# Side-chain replacements in a minibinder against a Bacteroidota protein

The target was a restriction endonuclease domain-containing protein from Bacteroidota, possibly a single domain of it. Its binding site comprised a helical face with adjoining strands and loops.

Target sequence: MNDNLIIMGVNAPRIHQAIIAKLIYGLTDLYLKAHTQLFPYPETMVDESQTSPAPDVLLVNTQTDLTRAIIEITHTQGVKKDAQKLQELMQVYDIPEGFVYDYKLGIWYKFNLSNGEQKENASWCDAAGVDLAKLLF

Starting binder, 86 residues: QRPSFRELLERQRRRPKSPRTFRNFLKVQIFYLYRRVFGYGLDASSFFFFFAADDDDDDDDDDDGMSDEALLAIIEALAALLEALS

All structures and changes in binding described here were computed, not measured. Each step was compared with the parent sequence, the best design up to that point.

## Binder helix 1 and neighboring contacts

Step 1, Arg11Leu, replaced a binder arginine that hydrogen-bonded to the backbone of target Thr62. Predicted affinity fell sharply. The binder shifted, with Leu11 resting against target Tyr31, Phe39 and Thr62, while binder Phe5 left target Thr28 and Phe39. The new packing apparently could not make up for the lost polar anchor.

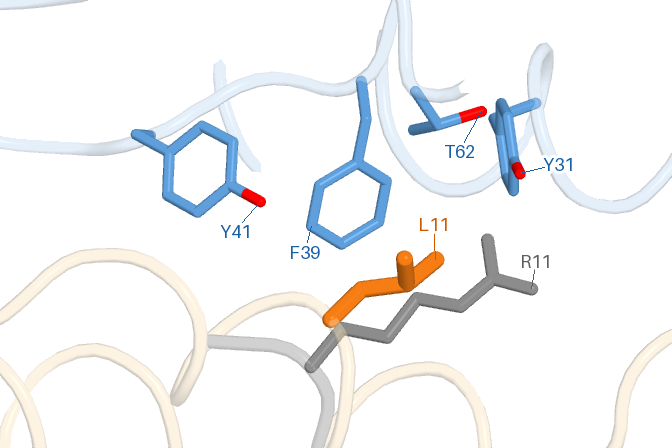
Arg11Leu near target Tyr31, Phe39, Tyr41 and Thr62, with the old binder laid onto the new pose (old side chain gray, new orange, target blue). Only one of the repeated predictions is pictured each time, with dashes for its possible hydrogen bonds; the description keeps to bonds found in a majority of the models.

Step 2 combined Arg11His/Phe25Tyr, altering the same arginine and a binder ring seated among target Ile24, Phe39, Tyr41 and Pro42. The pair was predicted to weaken binding greatly, and no reliable complex emerged. Histidine may have lacked the reach, or the tyrosine hydroxyl may have suited the nonpolar pocket poorly.

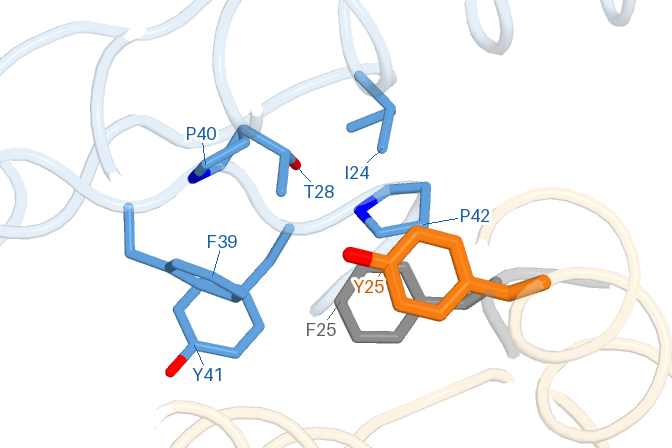
Phe25Tyr with target Ile24, Phe39, Tyr41 and Pro42.

In step 3, Leu8Met/Lys17His, the binder's leucine had lain against target Tyr31, Phe39 and Thr62, and its lysine against Glu43, backbone bonded to backbone. Predicted affinity fell. Met8 kept the leucine's contacts, but His17 only grazed Glu43, and binder Arg15 lost its backbone bond to target Met45. This suggested a loosened loop, though neither replacement was tested alone.

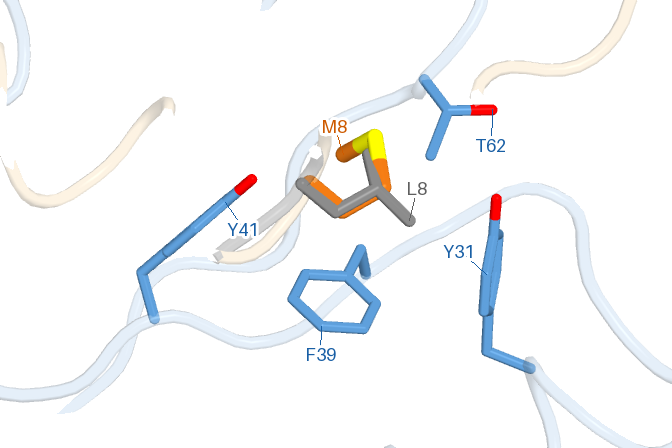
Leu8Met with target Tyr31, Phe39, Tyr41 and Thr62.

Step 4, Phe5Pro/Phe31Ile, removed two binder rings, the first touching target Thr28, Leu32 and Phe39, the second target Tyr25. A large drop in predicted affinity followed, with no dependable binding arrangement. Proline might have disturbed helix 1, or isoleucine might have covered Tyr25 poorly.

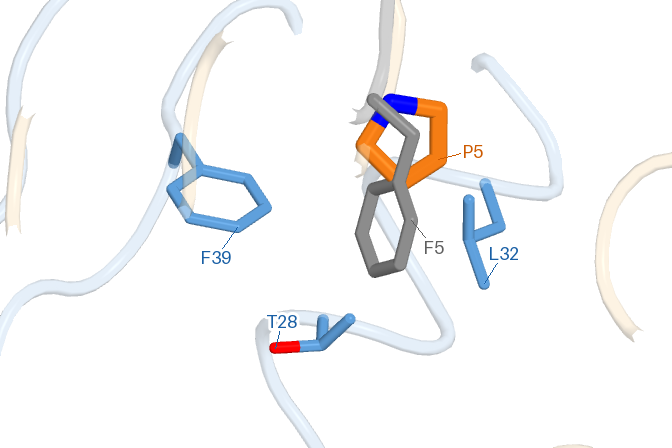
Phe5Pro with target Thr28, Leu32 and Phe39.

Step 5, Gln1Glu/Arg11Glu, changed binder residues that hydrogen-bonded to target Gln63 and Thr62, respectively. Binding was predicted to weaken severely, and the binder could not be placed with confidence. Repulsion between Glu11 and nearby target Asp65 was plausible, although Glu1 may have contributed.

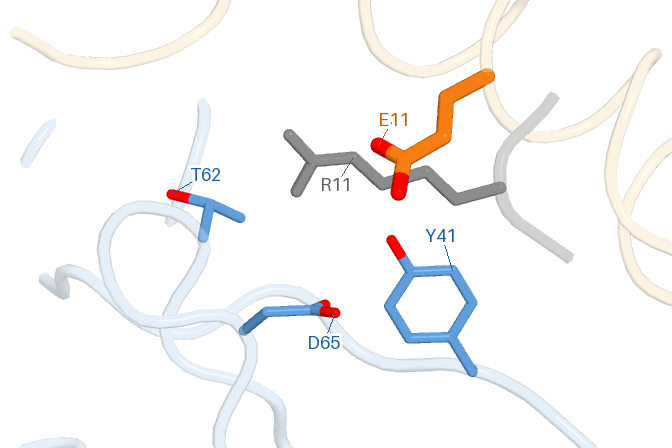
Arg11Glu with target Tyr41, Thr62 and Asp65.

Step 6, Leu9Phe, enlarged a binder side chain resting on target Phe39. Predicted affinity fell steeply. Phe9 still touched Phe39, and only the distant packing of binder Arg35 against target Tyr25 disappeared, so the contacts did not explain the loss.

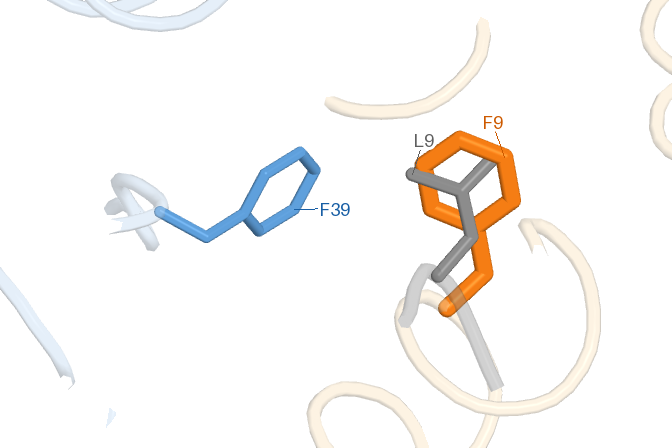
Leu9Phe with target Phe39.

## The connecting loop and the end of helix 2

In step 7, Arg15Ser, the binder's arginine had touched target Thr44 and Glu48, formed a salt bridge with Asp65 and shared a backbone hydrogen bond with Met45. Predicted affinity was essentially unchanged, and the replacement was not kept. Serine preserved the backbone bond and touched Met45 and Glu48, while binder Phe47 gained contact with target Lys22 and Tyr25. The backbone here seemed to matter more than the charge.

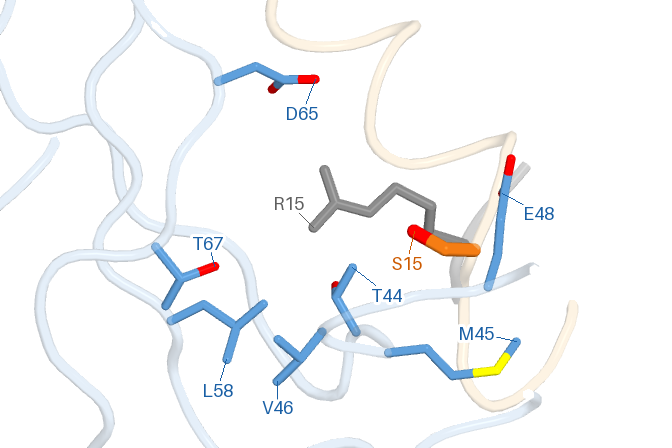
Arg15Ser with target Thr44, Met45, Glu48 and Asp65.

Step 8, Arg36Leu, removed a binder positive charge lying close to the like-charged target Lys33. The change was predicted to weaken binding. Leu36 made no lasting contact, and the arginine's attraction to nearby target Asp29 may have outweighed the repulsion.

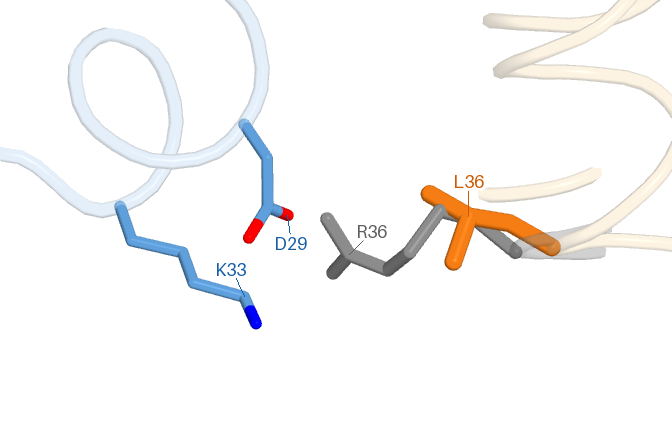
Arg36Leu with target Asp29 and Lys33.

## Around the target's Tyr41–Glu48 segment

Step 9, Gln12Glu, still made on the starting design, changed a binder glutamine that touched target Tyr41 and hydrogen-bonded to Thr44 and the Pro42 backbone. Predicted affinity plunged, leaving no trustworthy model of the complex. Glutamate cannot donate those hydrogen bonds, and its charge probably suited this acidic region poorly.

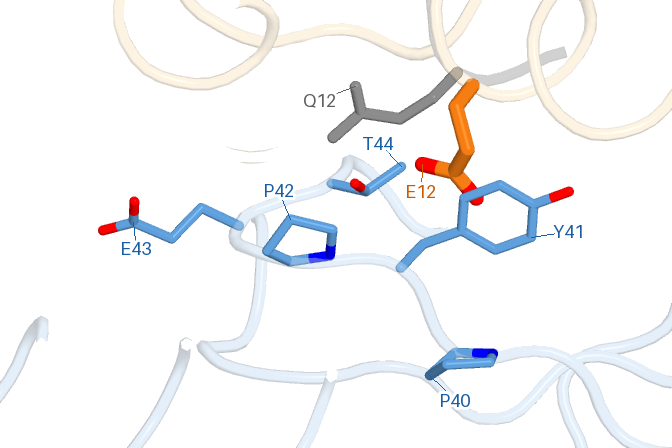
Gln12Glu laid onto the earlier design's pose, with target Tyr41, Pro42, Glu43 and Thr44.

Step 10, Gln12His/Asp56Gly, changed that glutamine together with a binder aspartate salt-bridged to target Arg14. Predicted affinity rose, and this became the parent sequence. His12 lay against target Tyr41 and hydrogen-bonded to Asp65, binder Arg11 gained a salt bridge to Asp65, and Gly56 made no stable contact. Engaging Asp65 was a plausible cause, but the two replacements could not be credited separately.

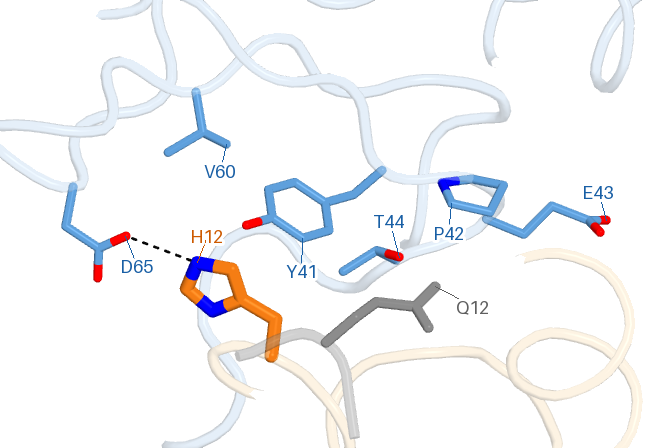
Gln12His with target Tyr41, Pro42, Thr44 and Asp65.

Step 11 introduced Arg15Leu/Phe25Tyr. The binder's arginine now lay along target Thr44, Met45, Val46 and Glu48, hydrogen-bonding to the backbone, and its phenylalanine still filled the pocket beside target Ile24. Binding was predicted to be far weaker, with no credible placement. Serine had been tolerated at position 15, so suspicion fell on the tyrosine, although leucine was not cleared.

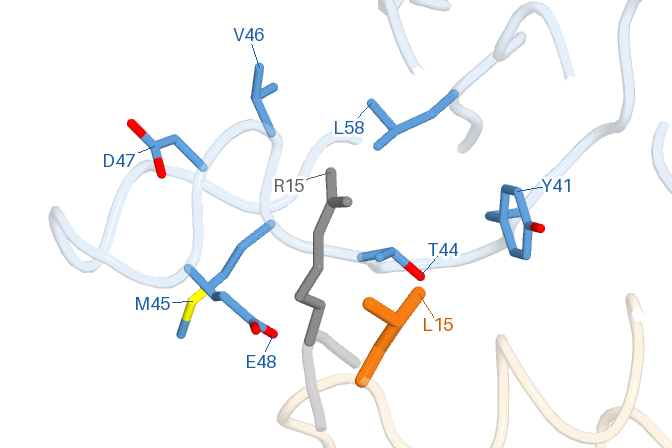
Arg15Leu with target Thr44, Met45, Val46 and Glu48.

In step 12, Lys17Arg, the binder's lysine had touched target Glu43 and Ala54 and shared a backbone bond with Glu43. Predicted affinity declined. Arg17 scarcely reached Glu43, and binder Arg11 and His12 both let go of target Asp65, with His12 turning toward Pro42 and Thr44. Positive charge alone seemed insufficient, perhaps because the bulkier tip displaced the loop.

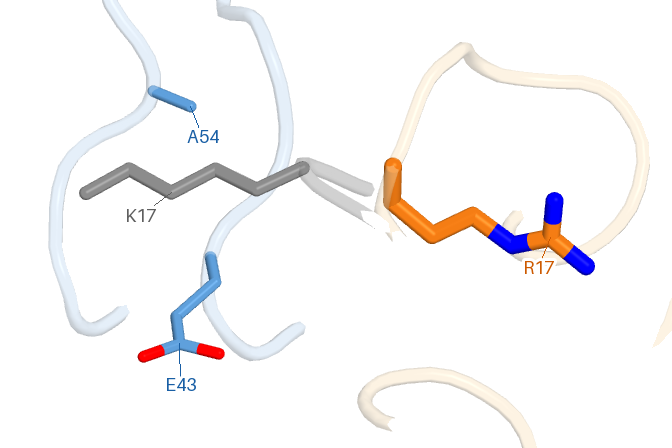
Lys17Arg with target Glu43 and Ala54.

## Binder helices 3 and 2

Step 13, Ala52Val, enlarged a binder residue facing target Arg14 and Ala18. This was predicted to weaken binding. Valine touched the same residues, but the remote salt bridge from binder Arg11 to target Asp65 was lost. The branched side chain may have nudged the binder, though the local contacts showed no cause.

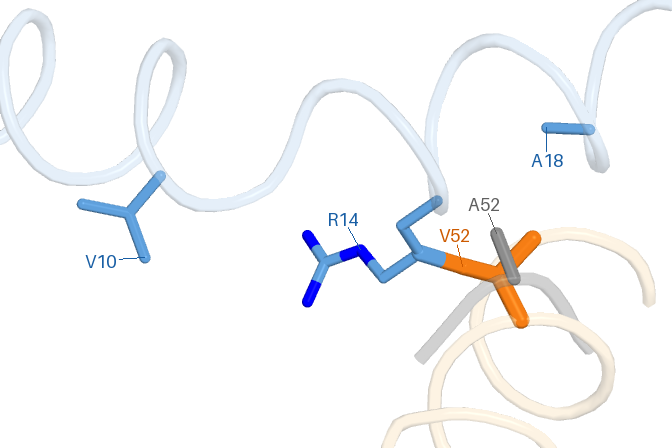
Ala52Val with target Val10, Arg14 and Ala18.

Step 14, Arg36Tyr, replaced a binder arginine that now formed a salt bridge with target Asp29 while remaining near Lys33. Predicted affinity fell markedly, and no convincing complex formed. As with leucine, losing the attraction to Asp29 was a likely factor.

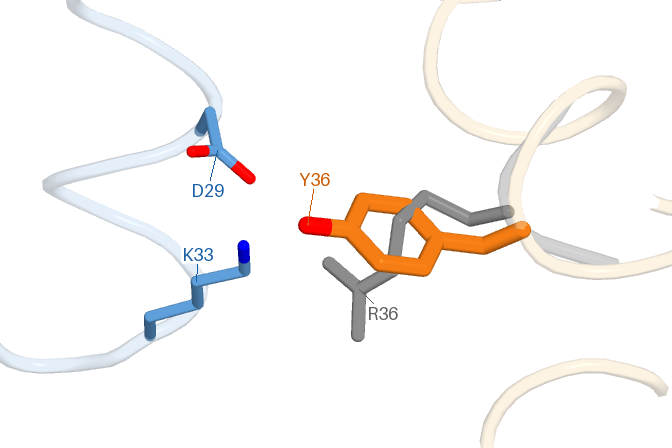
Arg36Tyr laid onto the earlier design's pose, with target Asp29 and Lys33.

Step 15, Phe25Ile, exchanged the binder ring held by target Ile24, Phe39, Tyr41 and Pro42 for a smaller, branched group. Binding was predicted to weaken drastically, and the binder's position became uncertain. Together with the tyrosine variants, this suggested a pocket suited to a flat, wholly nonpolar ring.

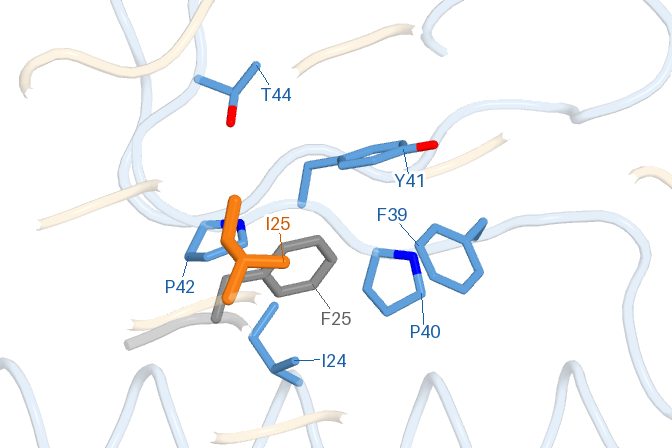
Phe25Ile with target Ile24, Phe39, Tyr41 and Pro42.

## Contacts around target Leu32, Glu43 and Tyr25

Step 16, Phe5Leu, shrank a binder side chain lying on target Thr28, Leu32 and Phe39. Predicted affinity rose, and the variant became the parent sequence. Leu5 retained Leu32 and Phe39 but not Thr28, and the backbone of binder Pro3 gained a hydrogen bond to target Tyr31. The smaller hydrophobic group may have let the binder's N-terminus settle closer.

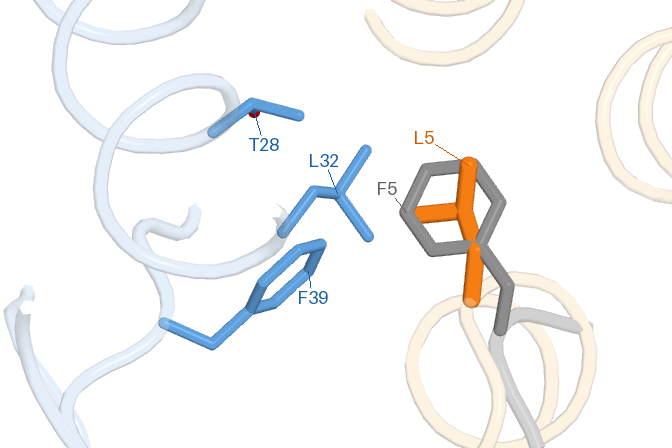
Phe5Leu with target Thr28, Leu32 and Phe39.

In step 17, Lys17His/Arg35Phe, the binder's lysine had held target Glu43 by a backbone bond and a salt bridge, and its arginine had packed against and hydrogen-bonded to target Tyr25. Predicted affinity fell heavily. His17 lost steady contact, Phe35 only brushed Tyr25, and the binder's links to target Asp65 and the Met45 backbone disappeared. The loop's release echoed step 3, but either replacement could have contributed.

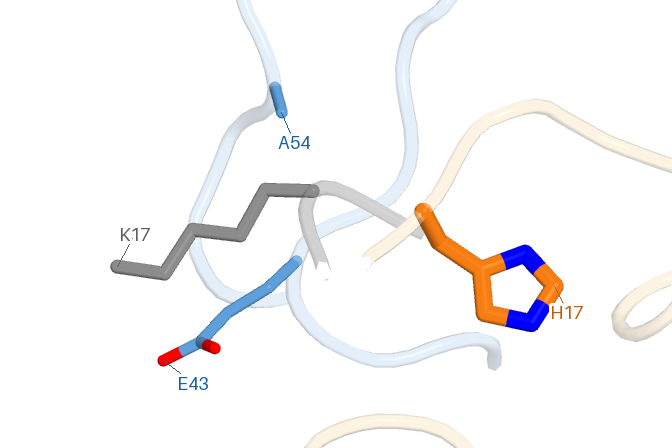
Lys17His with target Glu43 and Ala54.

## The interface as a whole

The best design, from step 16, carried Phe5Leu/Gln12His/Asp56Gly. Its interface was modelled with confidence, and it was predicted to bind far more strongly than the starting design.

Final binder: QRPSLRELLERHRRRPKSPRTFRNFLKVQIFYLYRRVFGYGLDASSFFFFFAADDGDDDDDDDDGMSDEALLAIIEALAALLEALS

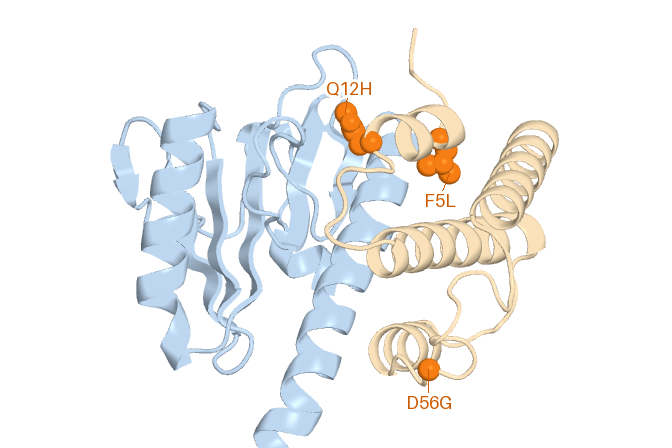
The final complex, with the target pale blue, the binder pale orange and side chains differing from the start as orange spheres.

The predictions favored a hydrophobic center, with binder Phe25 in the pocket formed by target Ile24, Phe39, Tyr41 and Pro42, and leucine rather than phenylalanine at binder positions 5 and 9, beside Phe39. Binder Leu8, Val28, Phe31, Tyr32, Arg35 and Phe48 covered the surface from target Tyr31 to Tyr25, although their individual importance was not established.

Around that center, the predictions favored positive or hydrogen-donating groups facing target acids: binder Arg11 and His12 (gained together with Gly56) toward Asp65, Lys17 along Glu43, and Arg36 toward Asp29. Binder position 15 tolerated serine, which kept the backbone bond to target Met45, and position 52 did better with alanine than valine.

The predictions argued against glutamate at binder position 12, isoleucine and probably tyrosine at 25, and any of the tested substitutes for Arg11, Lys17 or Arg36.